The binder covers a surface of a bacterial response regulator that is made of a methionine-rich helix, the loops beside it and the start of a second helix. Acidic side chains sit near one end of this surface, and a lysine and a proline run along one side. No experiments stand behind what follows: every structure and every effect on binding is a computational prediction.

Target sequence: MLIVDDNADAAEMMAMLLSSYGHQVQTAGDAESTLRIANEFVPDVILLDIGLLGTDGHTVARILRRDPRFLGTILIALTGYGSARDRERSLESGFDHHVVKPAQIDQLLALIGTPDE

The starting design is a helical minibinder of 93 residues: DEEEEEEISSSVAQAAIIFAYFMLRLNKSGKIKISEKVEKKLEKLIEKASKKKANSDLIEDLMDLAEELASLPGEEPEAEFFKKVSRMLEKQQ

Co-folded model of the target and the binder:
Amino acid sequence: MLIVDDNADAAEMMAMLLSSYGHQVQTAGDAESTLRIANEFVPDVILLDIGLLGTDGHTVARILRRDPRFLGTILIALTGYGSARDRERSLESGFDHHVVKPAQIDQLLALIGTPDE
Amino acid sequence: DEEEEEEISSSVAQAAIIFAYFMLRLNKSGKIKISEKVEKKLEKLIEKASKKKANSDLIEDLMDLAEELASLPGEEPEAEFFKKVSRMLEKQQ
């Protein structure tokens, strides 16, 4: 799976936690590196912290949804904004889930699913 | 502005939850050893942070716990995790 957050420390903290549950986790700090890394190994789940990426996060989701390789990829938006309009924007951009920070870890794990053995 | 400050506050609360969950998992797996008192403090930190009201009390509690845990003998990943928490909190100030 891939974690996207422009704060490298935040990305690595989430990655360390999720790795402790058995996930194989990579991180990306911006839209360009997200697209590059996703193209290289085609993650099954992408967790995007869009509160700090803003429009770039929505653009990444739209680009990924146009590529048939990522049709099965679960896109999770993570943000501090939980209004109905914010949720609608996430769904329109191609996110499968819109999660408001602070996210419950058991909720995130349920959305991510179980790691492959 | 106020929306940006709410985004930062929710990010701090998220970091507190991640920190506490990670410490509790390391203790359960035996990679670190923490007291029952510290376990309860970590569980309370999760509960406080889950209310989406990061404030100076939450930040102070997180820093106090991070300092207590930084003195524990542990693996390199644990020490590096504490540094990340500290850097995140400094950026919020």
């Amino acid at each position: 799976m891939l974690i996207v957050d422009d704060n490298a420390d935040a990305a690595e903290m989430m990655a360390m936690l999720l790795s402790s549950y058995g996930h194989q986790v990579q991180t990306a700090g911006d839209a360009e590196s997200t697209l590059r890394i996703a193209n290289e190994f085609v993650p099954d789940v992408i967790l995007l912290d869009i509160g700090l990426l803003g429009t770039d996060g929505h653009t990444v989701a739209r680009i990924l949804r146009r590529d048939p390789r990522f049709l099965g990829t679960i896109l999770i938006a993570l943000t501090g904004y939980g209004s109905a309009r914010d949720r609608e924007r996430s769904l329109e951009s191609g996110f499968d889930h819109h999660v408001v920070k602070p996210a419950q870890i058991d909720q995130l794990l349920a959305l991510i699913g179980t790691p492959d053995e | 502005d106020e929306e940006e400050e709410e985004e930062i506050s929710s990010s701090v609360a998220q970091a507190a939850i991640i920190f506490a969950y990670f410490m509790l998992r390391l203790n359960k797996s035996g990679k670190i050893k923490i007291s029952e008192k510290v376990e309860k403090k970590l569980e309370k930190l999760i509960e406080k942070a889950s209310k989406k009201k990061a404030n100076s009390d939450l930040i102070e509690d997180l820093m106090d716990l991070a300092e207590e845990l930084a003195s524990l003998p542990g693996e390199e990943p644990e020490a590096e995790f504490f540094k990340k928490v500290s850097r995140m909190l400094e950026k919020q100030q």

In the starting model, the binder's helix 1 runs from the target's Tyr81, past Lys101, Pro102 and Ala103, to Leu17, Ser20 and Tyr21. The binder's helix 4 lies along the target's Asp9, Glu12, Met13 and Met16. Each trial makes its substitutions in the running best, which is initially this design.

Trial 1. The binder with Y21H/E78F/F81M is predicted to be a stronger hit than the running best. Binder His21 rests against the target's Leu17 and Ile105, as the tyrosine did, and binder Met81 takes over the phenylalanine's contacts with the target's Met13 and Met16. Position 78 has no lasting contact with the target as either residue. The visible gain is nearby on helix 4, where binder Glu80 and Lys84 now reach the target's Met16. A flexible methionine may let this helix settle more closely than a rigid ring does, but the three substitutions cannot be judged separately. All three are carried forward.

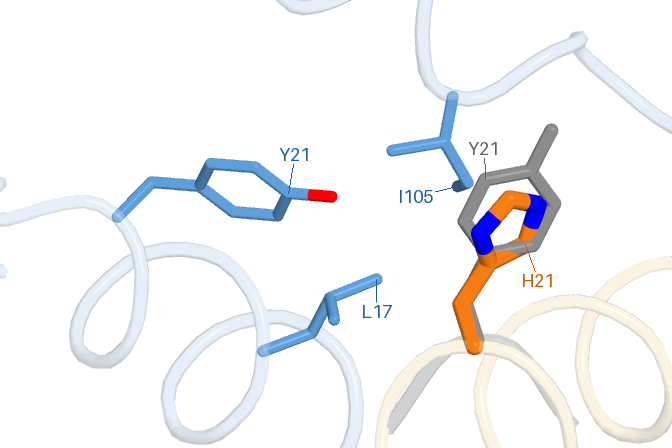
Y21H beside the target's Leu17, Tyr21 and Ile105, with the old side chain in gray, the new one in orange and target residues in blue. Dashes in these pictures mark polar contacts in a single prediction; the discussion ignores those that don't recur across predictions.

Trial 2. If P77D is introduced, predicted binding stays about the same. Binder position 77, in helix 4, only grazes the target's Met16, whether it is proline or aspartate. The added charge probably remains in solvent, where it costs little and gains little. Pro77 stays.

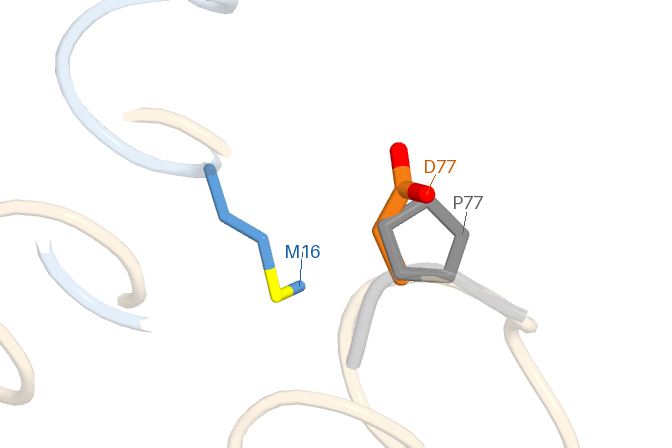
P77D near the target's Met16.

Trial 3. Following R25E/L42F/K91E, modelled binding is essentially unaltered. Binder Arg25, on helix 1, hydrogen bonds to both the side chain and the backbone of the target's Ser20. Glutamate loses these bonds and keeps only the packing against the target's Tyr21, although binder Phe22 now touches Ser20. On helix 4, Glu91 gains a hydrogen bond to the target's Asn7, which the lysine only brushed, but brings a negative charge close to Asp9. Binder position 42 stays out of the interface. Gains and losses may cancel, and the running best is unchanged.

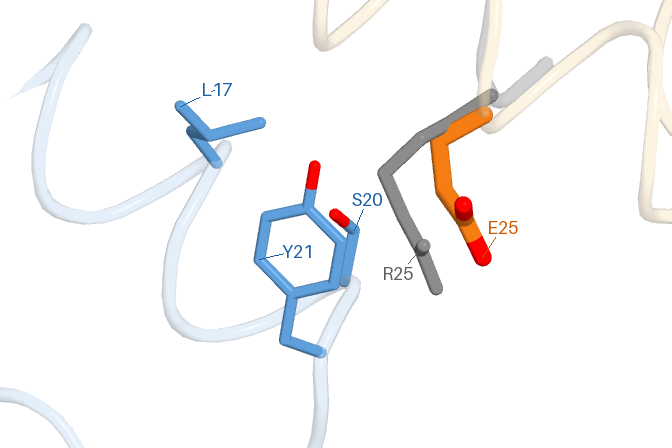
R25E with the target's Leu17, Ser20 and Tyr21.

Trial 4. Given R25I/K84R/R87L, the variant is expected to fall far short of the running best in binding the target. Binder Ile25 still touches the target's Tyr21 but cannot hydrogen bond to Ser20. Binder Arg84 forms salt bridges with the target's Asp9 and Glu12, yet gives up the lysine's packing on Glu12, Met13 and Met16. Binder Leu87 loses the arginine's salt bridge to Asp9 and makes no steady contact in its place, and binder Glu80 comes away from Met16. Since the Ser20 bonds also disappear in trial 3 with no net penalty, the loosening of helix 4 is the likelier cause, though no substitution is isolated. None is kept.

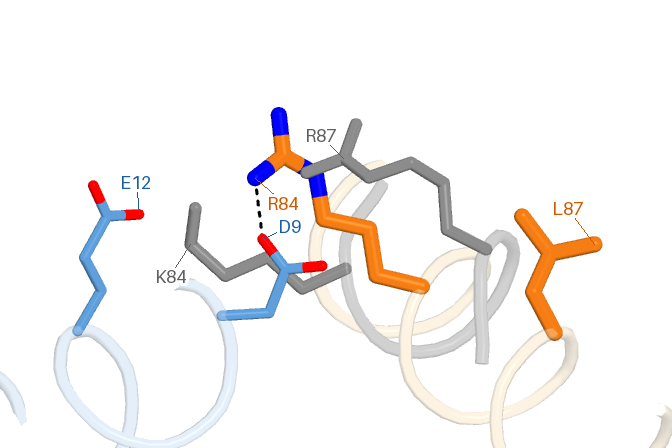
K84R and R87L with the target's Asp9 and Glu12, the old binder laid onto the new pose.

Trial 5. After K91R, the binder is predicted to hold the target about as tightly as the running best does. Binder Lys91 makes only a glancing contact with the target's Asn7, and arginine finds no stable partner. Exchanging one positive side chain for another at this edge appears to matter little, and the lysine stays.

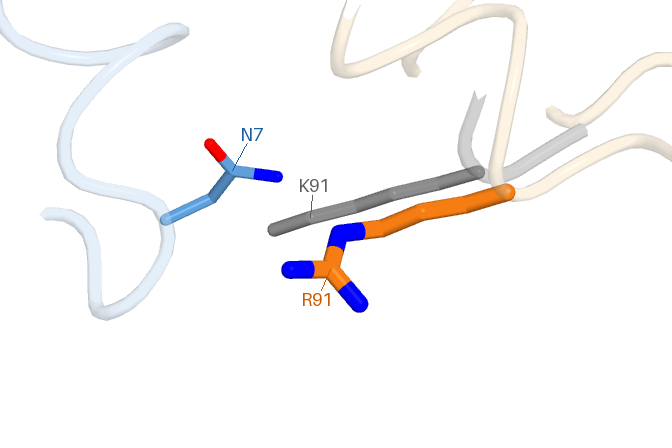
K91R near the target's Asn7.

Trial 6. E4D/E7F/K84R is expected to leave binding as it is. That is surprising, because binder Glu7 has a salt bridge with the target's Lys101, a hydrogen bond to the Gly80 backbone and packing against Gly51, Leu52 and Tyr81, and phenylalanine retains none of them. Binder Glu3 also lets go of Tyr81, while position 4 loses only faint contacts. Binder Arg84 bridges to the target's Asp9 instead of Glu12, and this time keeps its packing on Met13.

Glu7 sits close to the target's Asp49, so relief of that repulsion may offset the losses, or this tip of helix 1 may simply contribute little. The result also suggests that arginine at 84 is not enough to explain trial 4. The substitutions are set aside.

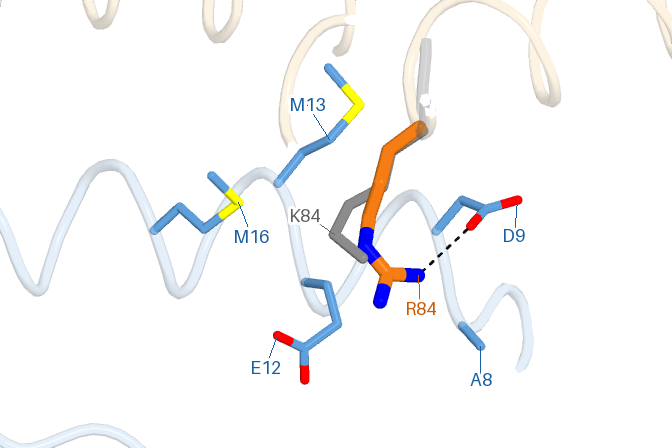
K84R among the target's Ala8, Asp9, Glu12, Met13 and Met16.

Trial 7. The binder with Q14V is a far weaker predicted hit than the running best. Binder Gln14, in the middle of helix 1, lies against the target's Lys101, Pro102 and Ala103 and hydrogen bonds to the Ala103 backbone. With valine, no reliable bound arrangement emerges, so there are no new contacts to read. Valine is shorter, branches close to the backbone and has no polar group. The likely lesson is that glutamine's reach and its amide help fix the helix against this loop. Gln14 is retained.

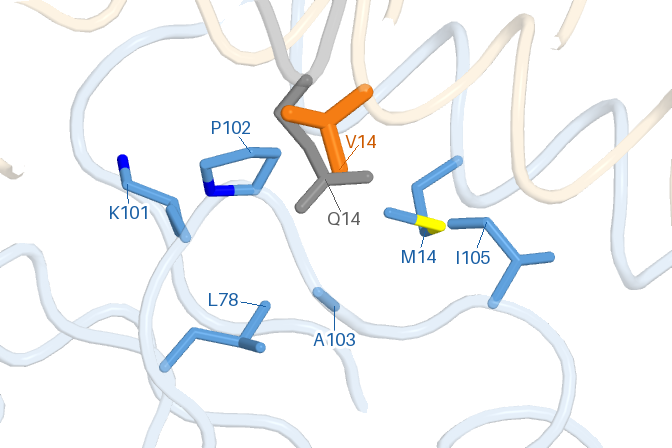
Q14V with the target's Met14, Leu78, Lys101, Pro102, Ala103 and Ile105.

Trial 8. If Q14L/R25M/E80L is introduced, computed binding weakens sharply. The placement of the binder is again too uncertain to interpret. The substitutions remove the groups through which binder Gln14 bonds to the target's Ala103 and binder Arg25 to Ser20, and replace the Glu80 that lies on Met16. Leucine is nearer to glutamine in size than valine is, but equally unable to hydrogen bond through its side chain. This fits trial 7, although the other two substitutions may contribute. All three are dropped.

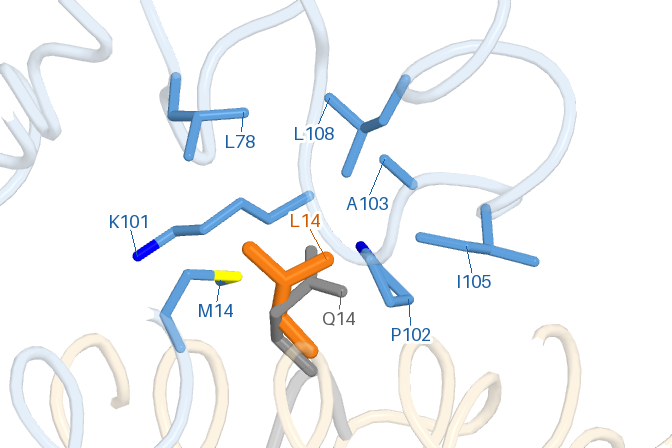
Q14L with the target's Met14, Leu78, Lys101, Pro102, Ala103, Ile105 and Leu108.

Trial 9. Following F22Y/K84E/K91P, predicted binding is reduced. Binder Tyr22 keeps the phenylalanine's contacts with the target's Met16 and Leu17 and adds Ser20. Binder Glu84 still lies against the target's Asp9, Glu12 and Met13, but the salt bridge to Glu12 gives way to like charges facing both acids. Binder Pro91 makes no steady contact and may disturb the end of helix 4. Binder Glu3 and Glu7 also lose some contacts at the tip of helix 1. Charge repulsion is the most direct explanation, though it is not tested alone. The running best stands.

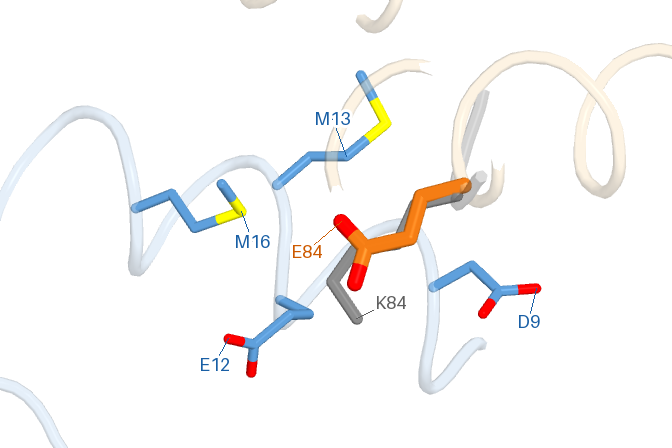
K84E against the target's Asp9, Glu12, Met13 and Met16.

Trial 10. Given S11D, the variant is expected to roughly equal the running best in binding. On helix 1, binder Ser11 hydrogen bonds to the target's Lys101, and aspartate turns this into a salt bridge. It also sits near the target's Asp49, while binder Glu7 is no longer close to that acid and Glu3 loses Tyr81. A salt bridge with an acidic neighbour seems to be worth no more than the neutral hydrogen bond, and Ser11 remains.

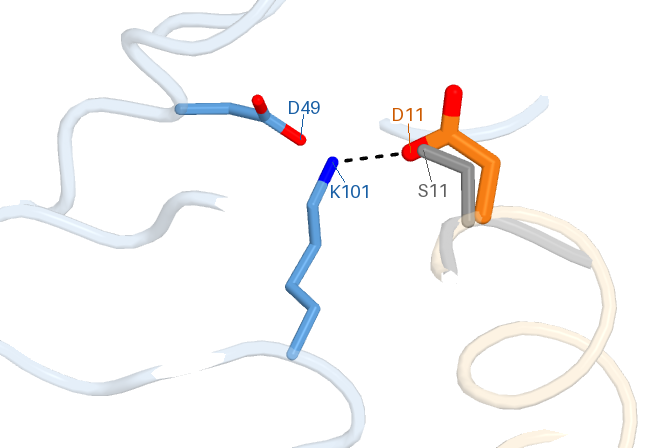
S11D with the target's Asp49 and Lys101.

Trial 11. After I18F/F22V/K52L, the binder is modelled to hold the target much more loosely than the running best does. Binder Phe18 keeps the isoleucine's contacts with the target's Met13, Met14 and Leu17 and extends to Leu108. The smaller Val22 retains the target's Leu17 but no longer reaches Met16. Binder loop position 52 has no steady contact before or after. Elsewhere, binder Ile17 loses the target's Ile105, and binder Glu80 and Lys84 lose Met16. Extra bulk at 18 may lift neighbouring residues away, while less bulk at 22 may leave a gap, and either or both could be responsible. The variant is discarded.

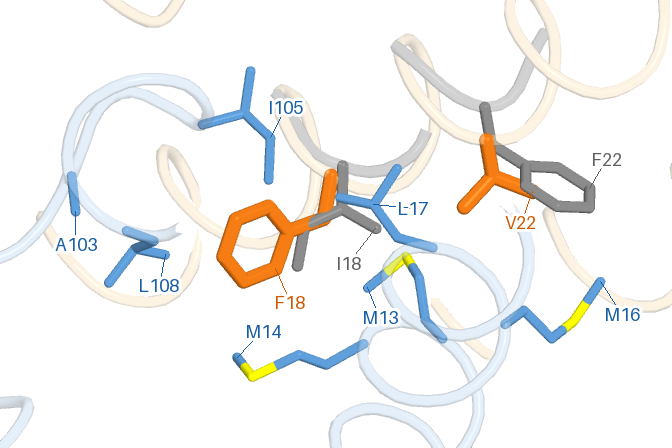
I18F and F22V with the target's Met13, Met14, Met16, Leu17, Ala103, Ile105 and Leu108.

Trial 12. S10A/S56Q/M88F is expected to improve binding. Binder Ala10 packs against the target's Lys101 as serine did, and alanine generally favors a helix. Position 56, in binder helix 3, is away from the target. On helix 4, Met88 lay on the target's Asp9 and Ala10, whereas Phe88 covers Asn7 and Ala10, and binder Lys91 now forms a salt bridge with Asp9. The ring may suit the shallow surface over the small alanine and position the helix for that bridge, but the credit belongs to the set. The gain comes despite binder Glu3 losing the target's Tyr81 and Glu7 losing Leu52. This variant becomes the running best.

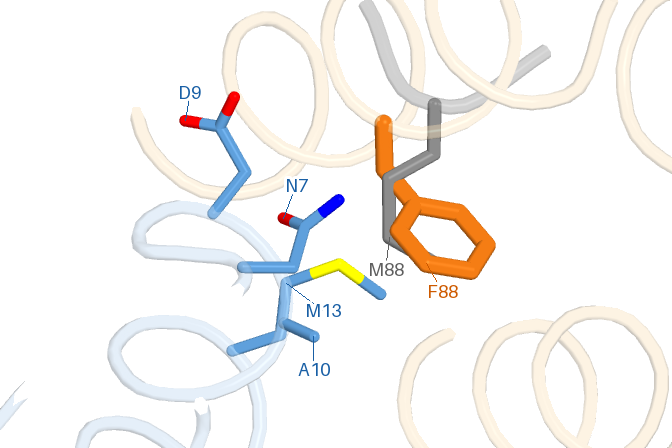
M88F with the target's Asn7, Asp9, Ala10 and Met13.

Trial 13. The binder with F22D/R25K/E80A is predicted to be a weaker hit than the running best. Binder Asp22 puts a charge against the target's hydrophobic Leu17 and loses Met16, and binder Ala80 also falls short of Met16. Binder Lys25 keeps the hydrogen bond to the target's Ser20 backbone but not the one to its side chain. A new contact between binder Lys52 and the target's Pro102 does not make up the difference. As in trial 11, uncovering Met16 is a plausible part of the cost. Nothing is carried forward.

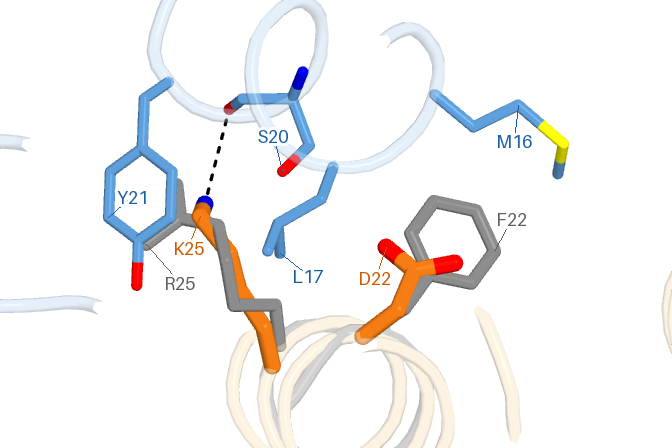
R25K and F22D with the target's Met16, Leu17, Ser20 and Tyr21.

Trial 14. If G74K is introduced, predicted binding improves. Position 74 lies in a binder loop and has no steady target contact as glycine or lysine. Small shifts appear elsewhere: binder Glu7 regains the target's Leu52, binder Arg25 adds a hydrogen bond to the target's Tyr21, and binder Ala15 loses Met13. The contacts do not clearly explain the gain. Lysine may restrict the loop or ease the binder's net negative charge toward an acidic target, but both ideas are conjecture. G74K joins the running best.

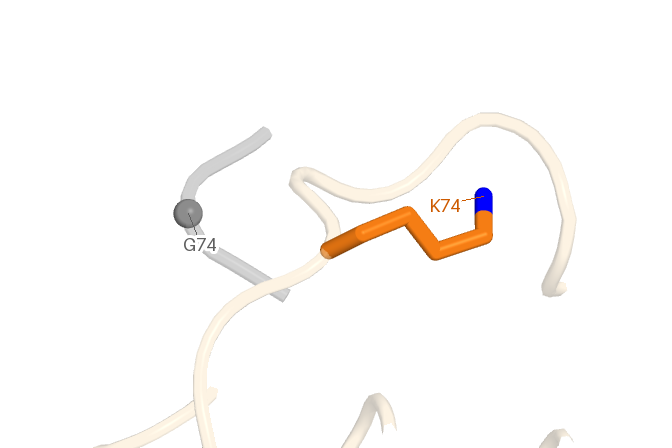
G74K, with the old binder laid onto the new pose and no target residue close enough to be drawn.

Trial 15. Following S11W, computed binding is greatly reduced. Binder Trp11 gives up the serine's hydrogen bond to the target's Lys101 and packs on Ala10 instead. Binder Phe88 loses the target's Asn7, though binder Lys84 picks up Met16. Serine and aspartate are both small and both engage Lys101, so the bulky indole probably crowds a site that suits a short polar side chain. Ser11 is kept.

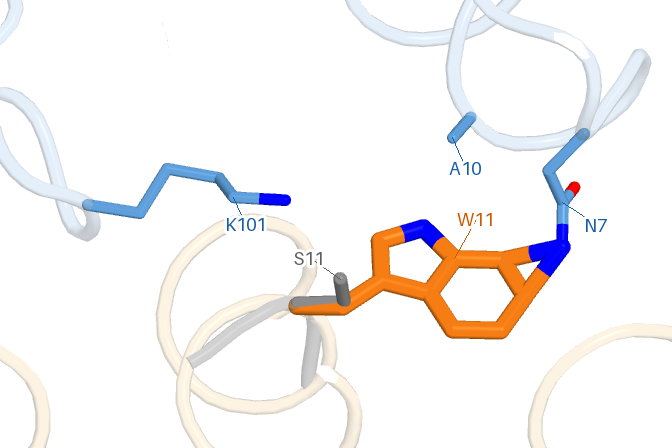
S11W with the target's Asn7, Ala10 and Lys101.

Trial 16. Given Q92H, the variant is expected to bind about as well as the running best. Binder Gln92, at the end of helix 4, has no steady contact, and histidine merely skims the target's Asn7. The position seems too peripheral for this exchange to matter, and it is not adopted.

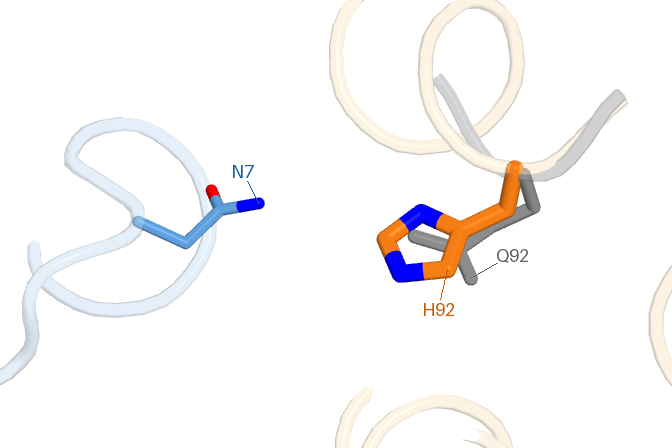
Q92H near the target's Asn7.

The best design overall comes from trial 14 and carries S10A/Y21H/S56Q/G74K/E78F/F81M/M88F. It is predicted to bind far better than the starting design, with a confidently modelled interface.

Final sequence: DEEEEEEISASVAQAAIIFAHFMLRLNKSGKIKISEKVEKKLEKLIEKASKKKANQDLIEDLMDLAEELASLPKEEPFAEMFKKVSRFLEKQQ

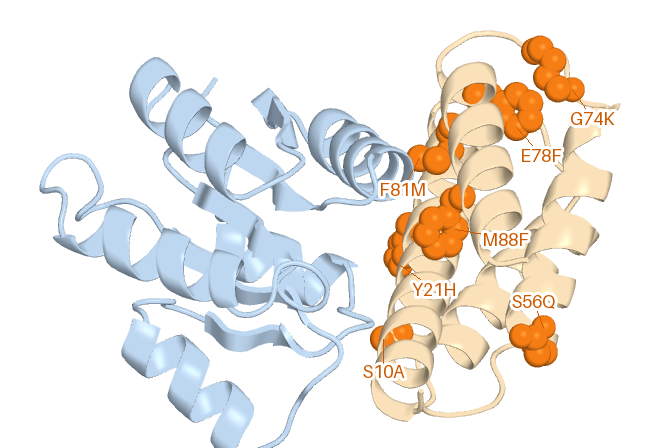
The whole final complex, with the target in pale blue, the binder in pale orange and the side chains that differ from the start as orange spheres.

Against this target, the predictions favor a hydrophobic centre held in place by a few polar side chains. The clearest preferences are on binder helix 1: glutamine at 14, bonded to the target's Ala103 backbone, and a small polar residue at 11, facing Lys101. Nonpolar replacements at 14 and bulk at 11 are best avoided. Binder Ile17, Ile18, His21, Phe22 and Met81 cover the target's Met13, Met14, Met16, Leu17 and Ile105. Evidence from combined substitutions favors keeping isoleucine at 18 and a large hydrophobic ring at 22, with Met16 well covered.

On binder helix 4, the better designs place positive side chains at 84, 87 and 91, near the target's Asp9 and Glu12, and phenylalanine at 88 over Asn7 and Ala10. An acid at 84 or loss of Arg87 appears only in variants predicted to bind more weakly. The edges are more forgiving: binder positions 77, 91 and 92 accept the single exchanges tried, and the polar contacts of Glu7 and Arg25 can be traded away in some combinations. The predictions also favor lysine over glycine at binder position 74, so residues outside the interface deserve attention too.